# Nanobody variants against bacterial holo-[acyl-carrier-protein] synthase

The target was bacterial holo-[acyl-carrier-protein] synthase: MIYGVGTDLIEIRRVERVLARYGERFARRILCEPELARFRRHRQPAAYLAKRFAAKEAFTKALGTGIHAPANWHGVWVHNLRSGKPVLDFSPALRELLEARGIGRSHLSLSDERELASATVVLEFDPGAAA

The starting nanobody, numbered sequentially rather than by an antibody scheme, was: QVQLQESGGGLVQAGGSLRLSCAASGYISSFLIVAWYRQAPGKEREFVAAISDNGDIVYADSVKGRFTISRDNAKNTVYLQMNSLKPEDTAVYYCAALDYRAGRFYDYWGQGTQVTVSS

In silico complex, binder last:
Amino acid sequence: MIYGVGTDLIEIRRVERVLARYGERFARRILCEPELARFRRHRQPAAYLAKRFAAKEAFTKALGTGIHAPANWHGVWVHNLRSGKPVLDFSPALRELLEARGIGRSHLSLSDERELASATVVLEFDPGAAA
Amino acid sequence: QVQLQESGGGLVQAGGSLRLSCAASGYISSFLIVAWYRQAPGKEREFVAAISDNGDIVYADSVKGRFTISRDNAKNTVYLQMNSLKPEDTAVYYCAALDYRAGRFYDYWGQGTQVTVSS
Repeated sequence: MIYGVGTDLIEIRRVERVLARYGERFARRILCEPELARFRRHRQPAAYLAKRFAAKEAFTKALGTGIHAPANWHGVWVHNLRSGKPVLDFSPALRELLEARGIGRSHLSLSDERELASATVVLEFDPGAAA
Repeated sequence: QVQLQESGGGLVQAGGSLRLSCAASGYISSFLIVAWYRQAPGKEREFVAAISDNGDIVYADSVKGRFTISRDNAKNTVYLQMNSLKPEDTAVYYCAALDYRAGRFYDYWGQGTQVTVSS
């Protein structure tokens, strides 16, 4: 059963302009350390960052909180499986919140097209969670 | 609606001190990053110092140990204490701020304040 759905879009060029002004100090505010390590080596860092930002915004929309601790930019991050499939990962504090709300599963889809990065997040109730 | 205003510039002798302020008017939900830049005549704008909302601070190598950035969250004001000033510090100093509100980033520049260091 679906707990919530969230989507977000962001212009990659907007992320480029903010990166040009603030440099990596902007990226560090949005990205967790594993994401930041990948960002530093990425051939298209603005597109990478835009997709991670969109994913985190979509997640907080699906949860219904907006960016608010523990569901903040460093409380959730994107991890790629060996297949390349992006999935969400969570801080211990955020994981406790999700469990308390009976949320057992999350799904993430990322896409980008020339000018836009997009993300969609679906959160599901844990069907086995009785209380 | 948010406007940044720098103040505290002026003329000072080499070795002297000035304290710059960057104040925001209007409502701010969060300033993620506040940065100082400077631009001398005929040169490109260069980074001086930055402070993030999580307390991280970065300085340009040319000002480390002489300049100190600090933040008063209650007043939405960022300060740049400039000590041991040199003629090469002469520039217009600009404050820039990155805000996040309702899922969107907003970035602002101030108007600039002149700092002149005489020998």

All structures and outcomes here were computed rather than measured, so they are plausible predictions that remain untested.

1. The replacement I33M, in the nanobody's CDR1, was predicted to diminish binding. I33 had rested against Y22, R25 and F26, on a helical stretch of the target, whereas the methionine design could not be placed on the target reliably. Methionine is also hydrophobic, but it is longer and more flexible, so the compact, branched shape of isoleucine probably suited this surface better. The starting nanobody remained the parent sequence, the best so far and the basis for the next design.

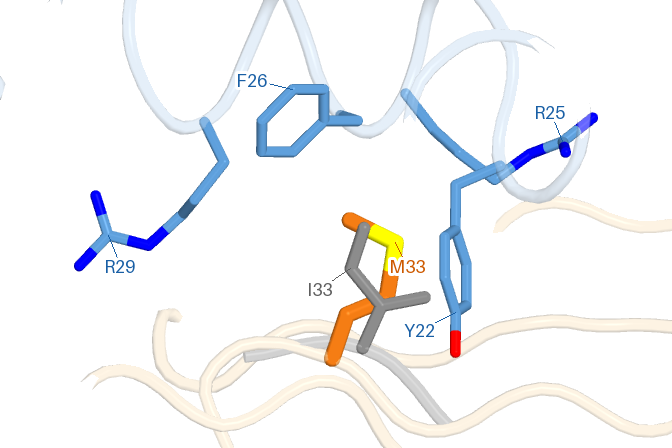
I33M beside target Y22, R25, F26 and R29, with the old side chain in gray, the new one in orange and target residues in blue. Here and below, any dashes link polar atoms that lie close in one sampled model; some don't hold up in repeat predictions, and the text doesn't count them.

2. With R104H in CDR3, predicted affinity was essentially unchanged. The arginine had only grazed target D8 and R14, and the histidine made no lasting contact. A side chain so loosely involved presumably had little to lose, and the parent sequence kept R104.

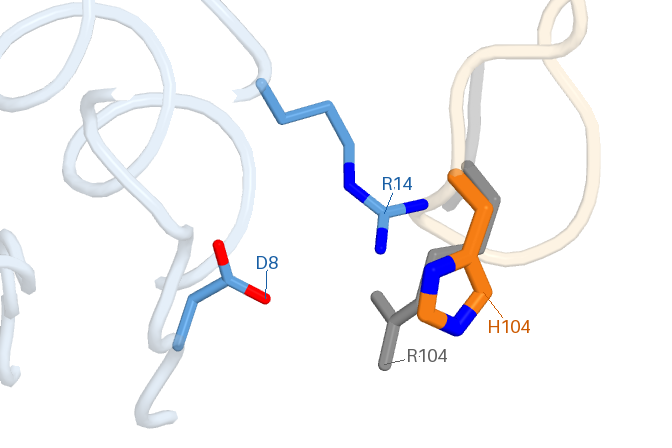
R104H with target D8 and R14.

3. A design combining A96S and F105L, both in CDR3, was predicted to bind better. A96 had simply leaned on target Y22, while serine, with its added hydroxyl, formed a hydrogen bond to it. F105 had packed against target F26, I30, F53 and W73. The smaller leucine gave up I30 and W73, but kept F26, F53 and a backbone hydrogen bond to target R14. Nearby, the backbone of nanobody Y108 gained a hydrogen bond to target R21. The new polar contacts may have outweighed the lost packing, or leucine may have fitted more comfortably, but neither replacement was tested alone. Both entered the parent sequence.

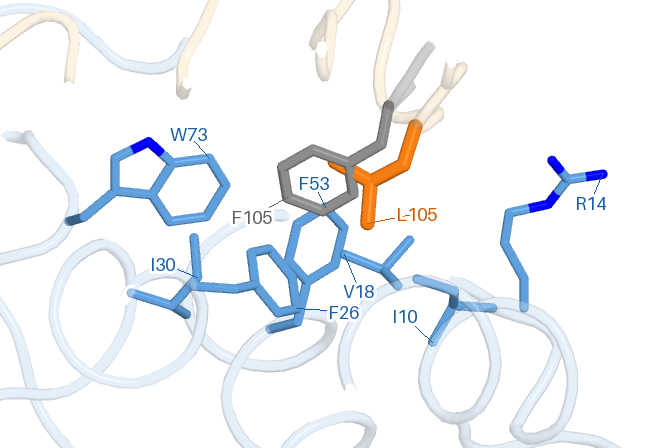
F105L among target I10, R14, V18, F26, I30, F53 and W73.

4. Changing the new leucine to methionine, L105M, lowered predicted affinity. M105 still reached target F26 and F53 and also lay against R14 and V18, but the backbone hydrogen bond to R14 was gone. Elsewhere, nanobody D53 gained packing against target R29, and nanobody D107 a hydrogen bond to target Y22. The longer side chain may have nudged the CDR3 backbone out of position, at a cost the added contacts did not repay. L105 stayed.

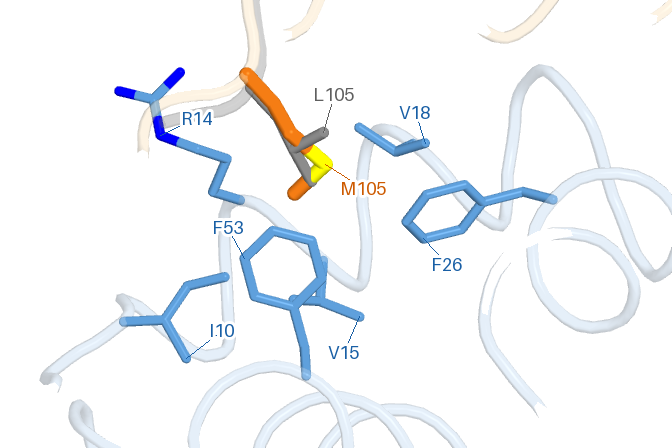
L105M among target I10, R14, V15, V18, F26 and F53.

5. In CDR2, the predicted effect of N54G was negative. The asparagine had rested on target R29, which glycine, having no side chain, scarcely reached. Nanobody V58 picked up a contact with target R25, but this apparently did not compensate. Besides removing packing, glycine may have loosened the loop that presented nanobody D53 to R29 for a salt bridge. The replacement was dropped.

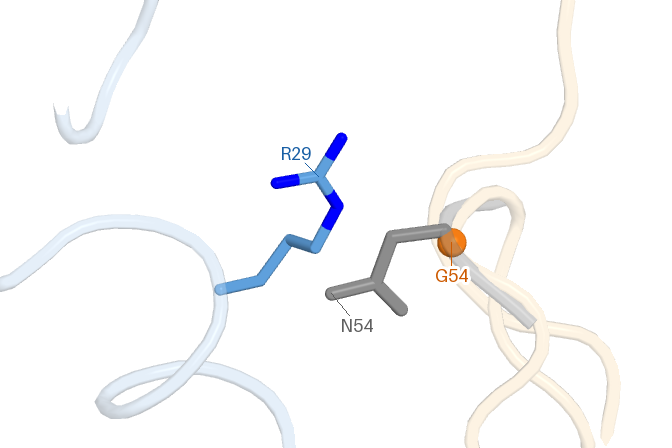
N54G next to target R29.

6. D107P, toward the end of CDR3, was predicted to be severely damaging. The aspartate had both packed against target R21 and formed a salt bridge with it, and with proline no convincing complex emerged. Proline removes the negative charge, restricts the backbone and lacks an amide hydrogen, so either the lost charge pair or a distorted loop could have been responsible. The parent sequence was unchanged.

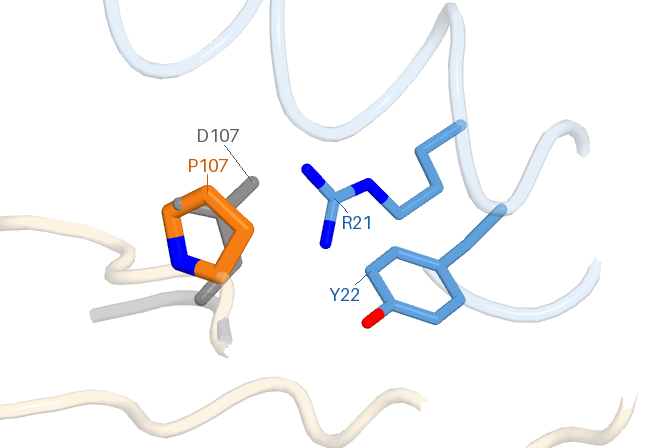
D107P overlaid on the parent's pose, with target R21 and Y22.

7. The neighboring CDR3 replacements D107A and Y108F together gave a much lower predicted affinity. In the parent sequence both positions held target R21, D107 through its salt bridge and Y108 through a backbone hydrogen bond. The new design had no dependable binding position. Phenylalanine can in principle make the same backbone bond, whereas alanine cannot make a salt bridge. Together with D107P, this suggested that the aspartate mattered, although a cost from Y108F could not be excluded. Neither was kept.

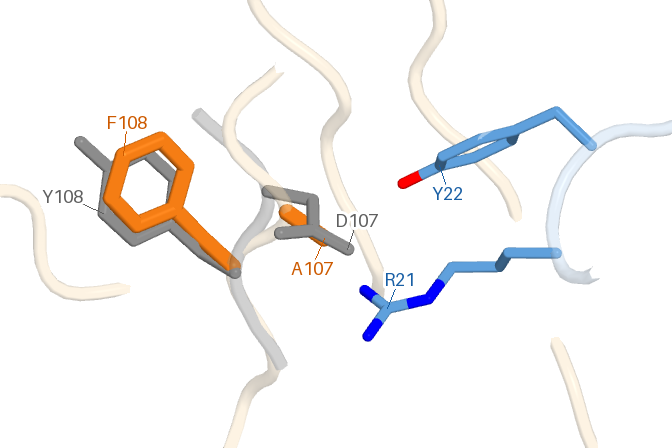
D107A and Y108F overlaid on the parent's pose, with target R21 and Y22.

8. A design carrying L98W and G103S, again in CDR3, was predicted to bind far worse. L98 had nestled among target V18, Y22 and F26, with its backbone hydrogen-bonded to Y22, while G103 had only brushed target F53 and E57. The modelled complex became too uncertain to show new contacts. Tryptophan may have been too bulky for the leucine's space, and serine may have disfavored a loop shape that glycine allowed. The two effects could not be separated, and both replacements were discarded.

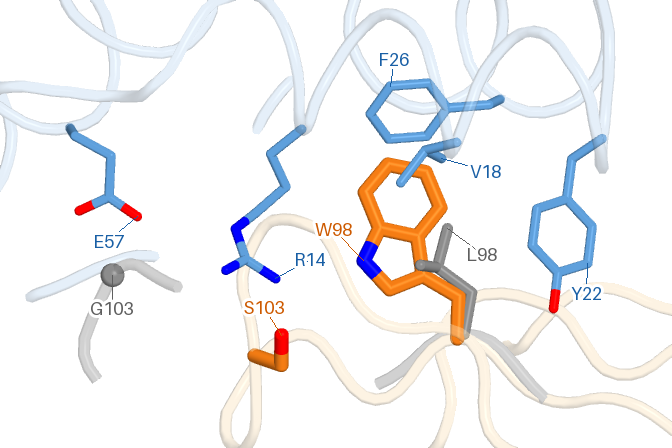
L98W and G103S overlaid on the parent's pose, with target R14, V18, Y22, F26 and E57.

9. The single replacement L98T was predicted to diminish binding sharply. Where leucine had covered target V18, Y22 and F26, threonine left the nanobody without a well-defined placement. Threonine is shorter, branches close to the backbone and carries a hydroxyl, all plausibly poor matches for this largely nonpolar patch. With nothing else changed, the result pointed to position 98 itself as sensitive, and leucine was retained.

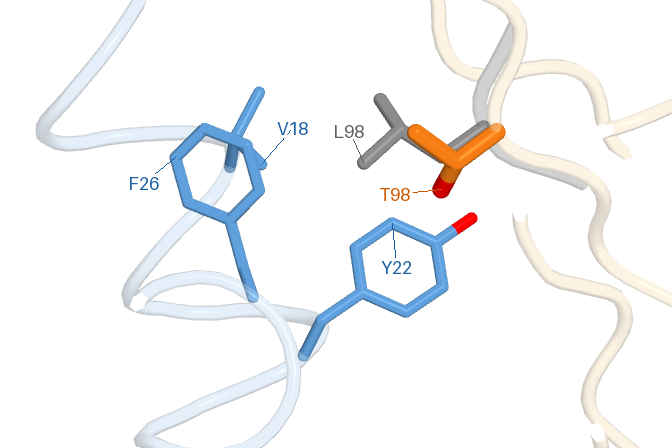
L98T overlaid on the parent's pose, with target V18, Y22 and F26.

10. With L98V at the same position, the design was predicted to bind worse. Valine still touched target V18 and Y22, but lost both the contact with F26 and the backbone hydrogen bond to Y22. Valine has nearly the shape of threonine, with a methyl in place of the hydroxyl, and its penalty was milder. The comparison suggested that the site needed both a nonpolar side chain and enough length to reach F26. The parent sequence again kept L98.

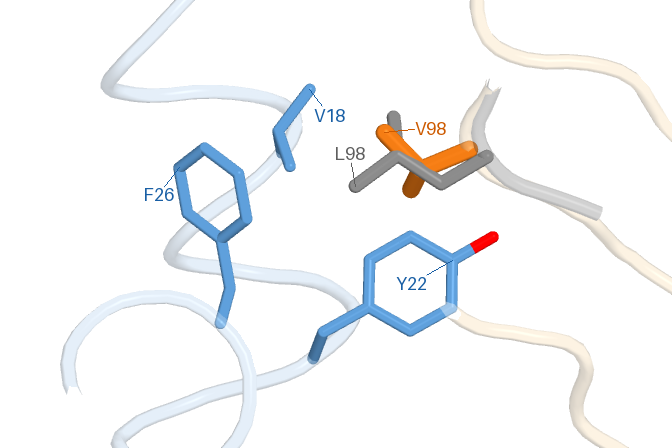
L98V with target V18, Y22 and F26.

11. L105V, in CDR3, had a strongly negative predicted effect. Leucine had packed against target F26 and F53 while its backbone bonded to target R14, and the valine design yielded no trustworthy arrangement of the two proteins. Phenylalanine, leucine and methionine had all reached those aromatic rings, so valine was probably too short, or its branching too awkward for the backbone. It was not carried forward.

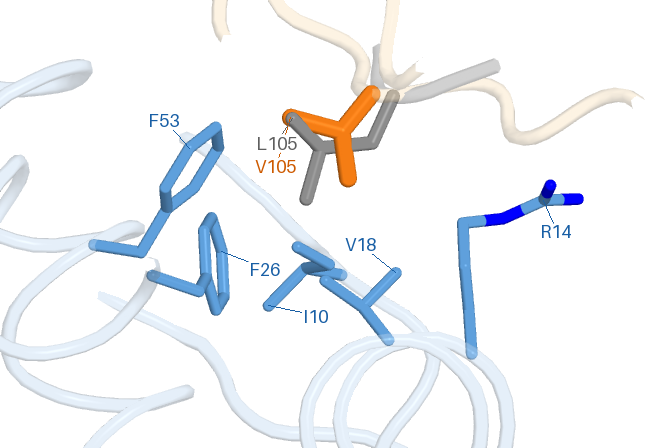
L105V with target I10, R14, V18, F26 and F53.

12. D99E, which lengthened an acidic CDR3 side chain by one carbon, was predicted to boost binding. Neither aspartate nor glutamate made a persistent contact with the target. The differences appeared elsewhere, in CDR2, where nanobody D53 gained packing against target R29 and nanobody V58 against target R25. An indirect shift in how the nanobody sat was possible, but the contacts at position 99 did not explain the result. E99 joined the parent sequence.

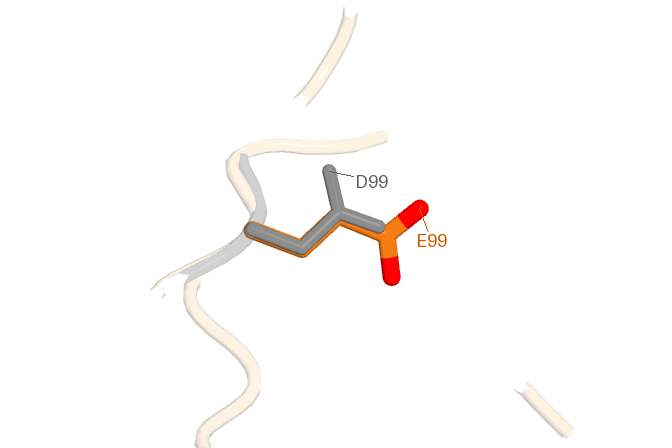
D99E, with no target residue near enough to be drawn.

13. Pairing L32G in CDR1 with D56Y in CDR2 was predicted to be highly damaging. Both original residues had been marginal at the interface, with L32 skimming target F26, R29, I30 and W73, and D56 just reaching target R28. Even so, the new design could not be positioned with any certainty. Such light contacts hardly accounted for so large an effect. Glycine may have made CDR1 too mobile, or exchanging an acid for a bulky ring near an arginine may have been costly. Neither replacement was adopted.

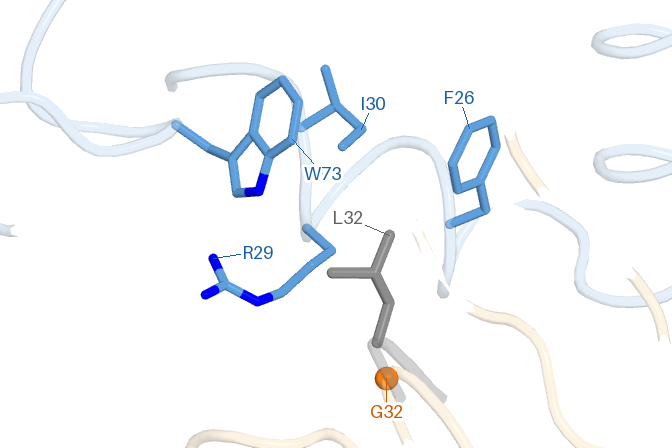
L32G overlaid on the parent's pose, with target F26, R29, I30 and W73.

14. Predicted affinity was far lower for D53Y in CDR2 combined with L98I in CDR3. D53 had lain against target R29 and formed a salt bridge with it, and L98 had occupied the patch of target V18, Y22 and F26. No reliable complex was obtained for the pair. Tyrosine could not have supplied the negative charge, and isoleucine branches near the backbone, like the valine and threonine tried earlier. Either change or both could have caused the drop, and the parent sequence stood.

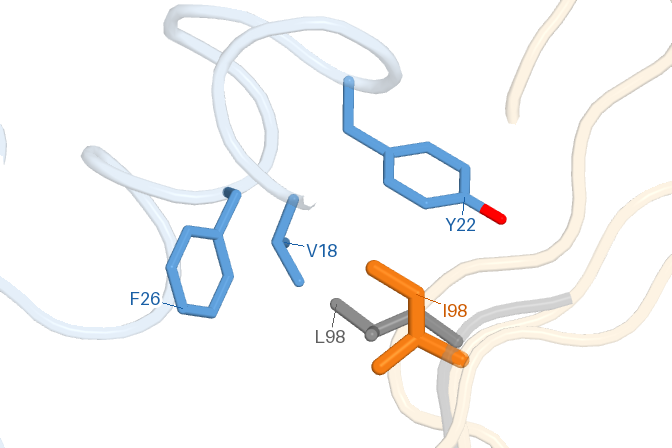
L98I overlaid on the parent's pose, with target V18, Y22 and F26.

15. The CDR2 replacement V58D was predicted to be advantageous. Valine had rested against target R25, and aspartate preserved that contact while adding a salt bridge to target R28. With R25, R28 and R29 close together, this helical surface was rich in positive charge, which probably made an acid a better partner than a nonpolar side chain of similar size. D58 was kept.

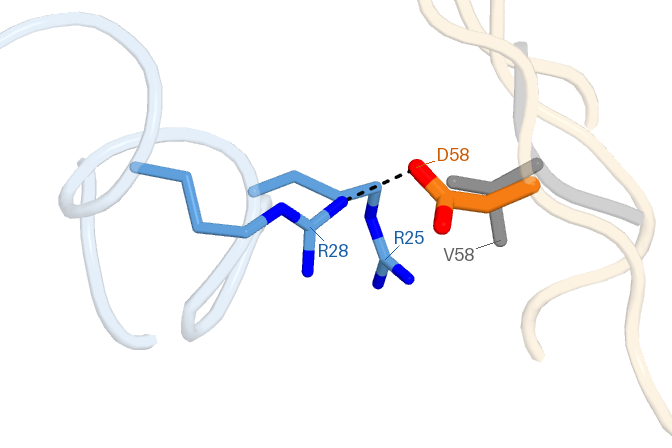
V58D with target R25 and R28.

The best design overall carried V58D, A96S, D99E and F105L, and was predicted to bind far better than the starting nanobody, in a confidently modelled complex. Its sequence was: QVQLQESGGGLVQAGGSLRLSCAASGYISSFLIVAWYRQAPGKEREFVAAISDNGDIDYADSVKGRFTISRDNAKNTVYLQMNSLKPEDTAVYYCSALEYRAGRLYDYWGQGTQVTVSS

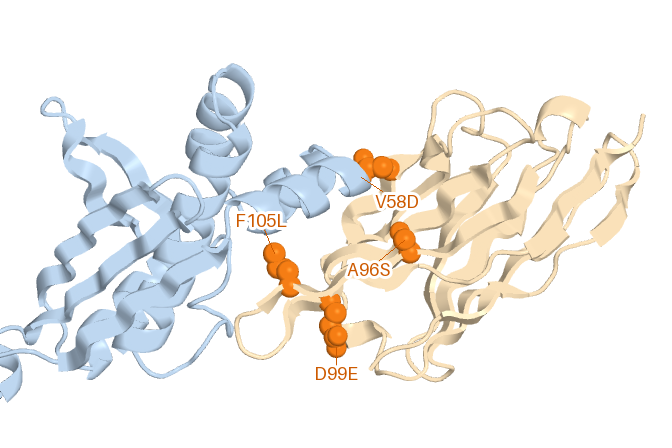
The whole final complex, with the target in pale blue, the nanobody in pale orange and the side chains that differ from the start as orange spheres.

Taken together, the predictions favored closely fitted hydrophobic side chains against the target's V18, Y22, F26 and F53. On the nanobody, that meant isoleucine at 33 and leucine at 98 and 105, where even conservative replacements lowered predicted affinity. Target Y22 also made hydrogen bonds with nanobody S96 and the backbones of A97 and L98. Nanobody Y100 lay against target F53, E57, I67 and W73 and hydrogen-bonded to E57, while framework residues Y37 and W109 met target R21, and framework F47 met target R25. These aromatic nanobody residues were never varied, so their importance was untested.

Around that core, the predictions favored acids facing the target's arginines: nanobody D53 with R29, D58 with R28 and D107 with R21. They also preferred asparagine to glycine at 54 and, for unclear reasons, glutamate to aspartate at 99. They argued against methionine at 33 or 105, valine at 98 or 105, a small polar residue at 98, and giving up the aspartate at 107. Extra bulk at 98, glycine at 32 and tyrosine at 53 or 56 were also suspect, although each was tried only alongside another replacement.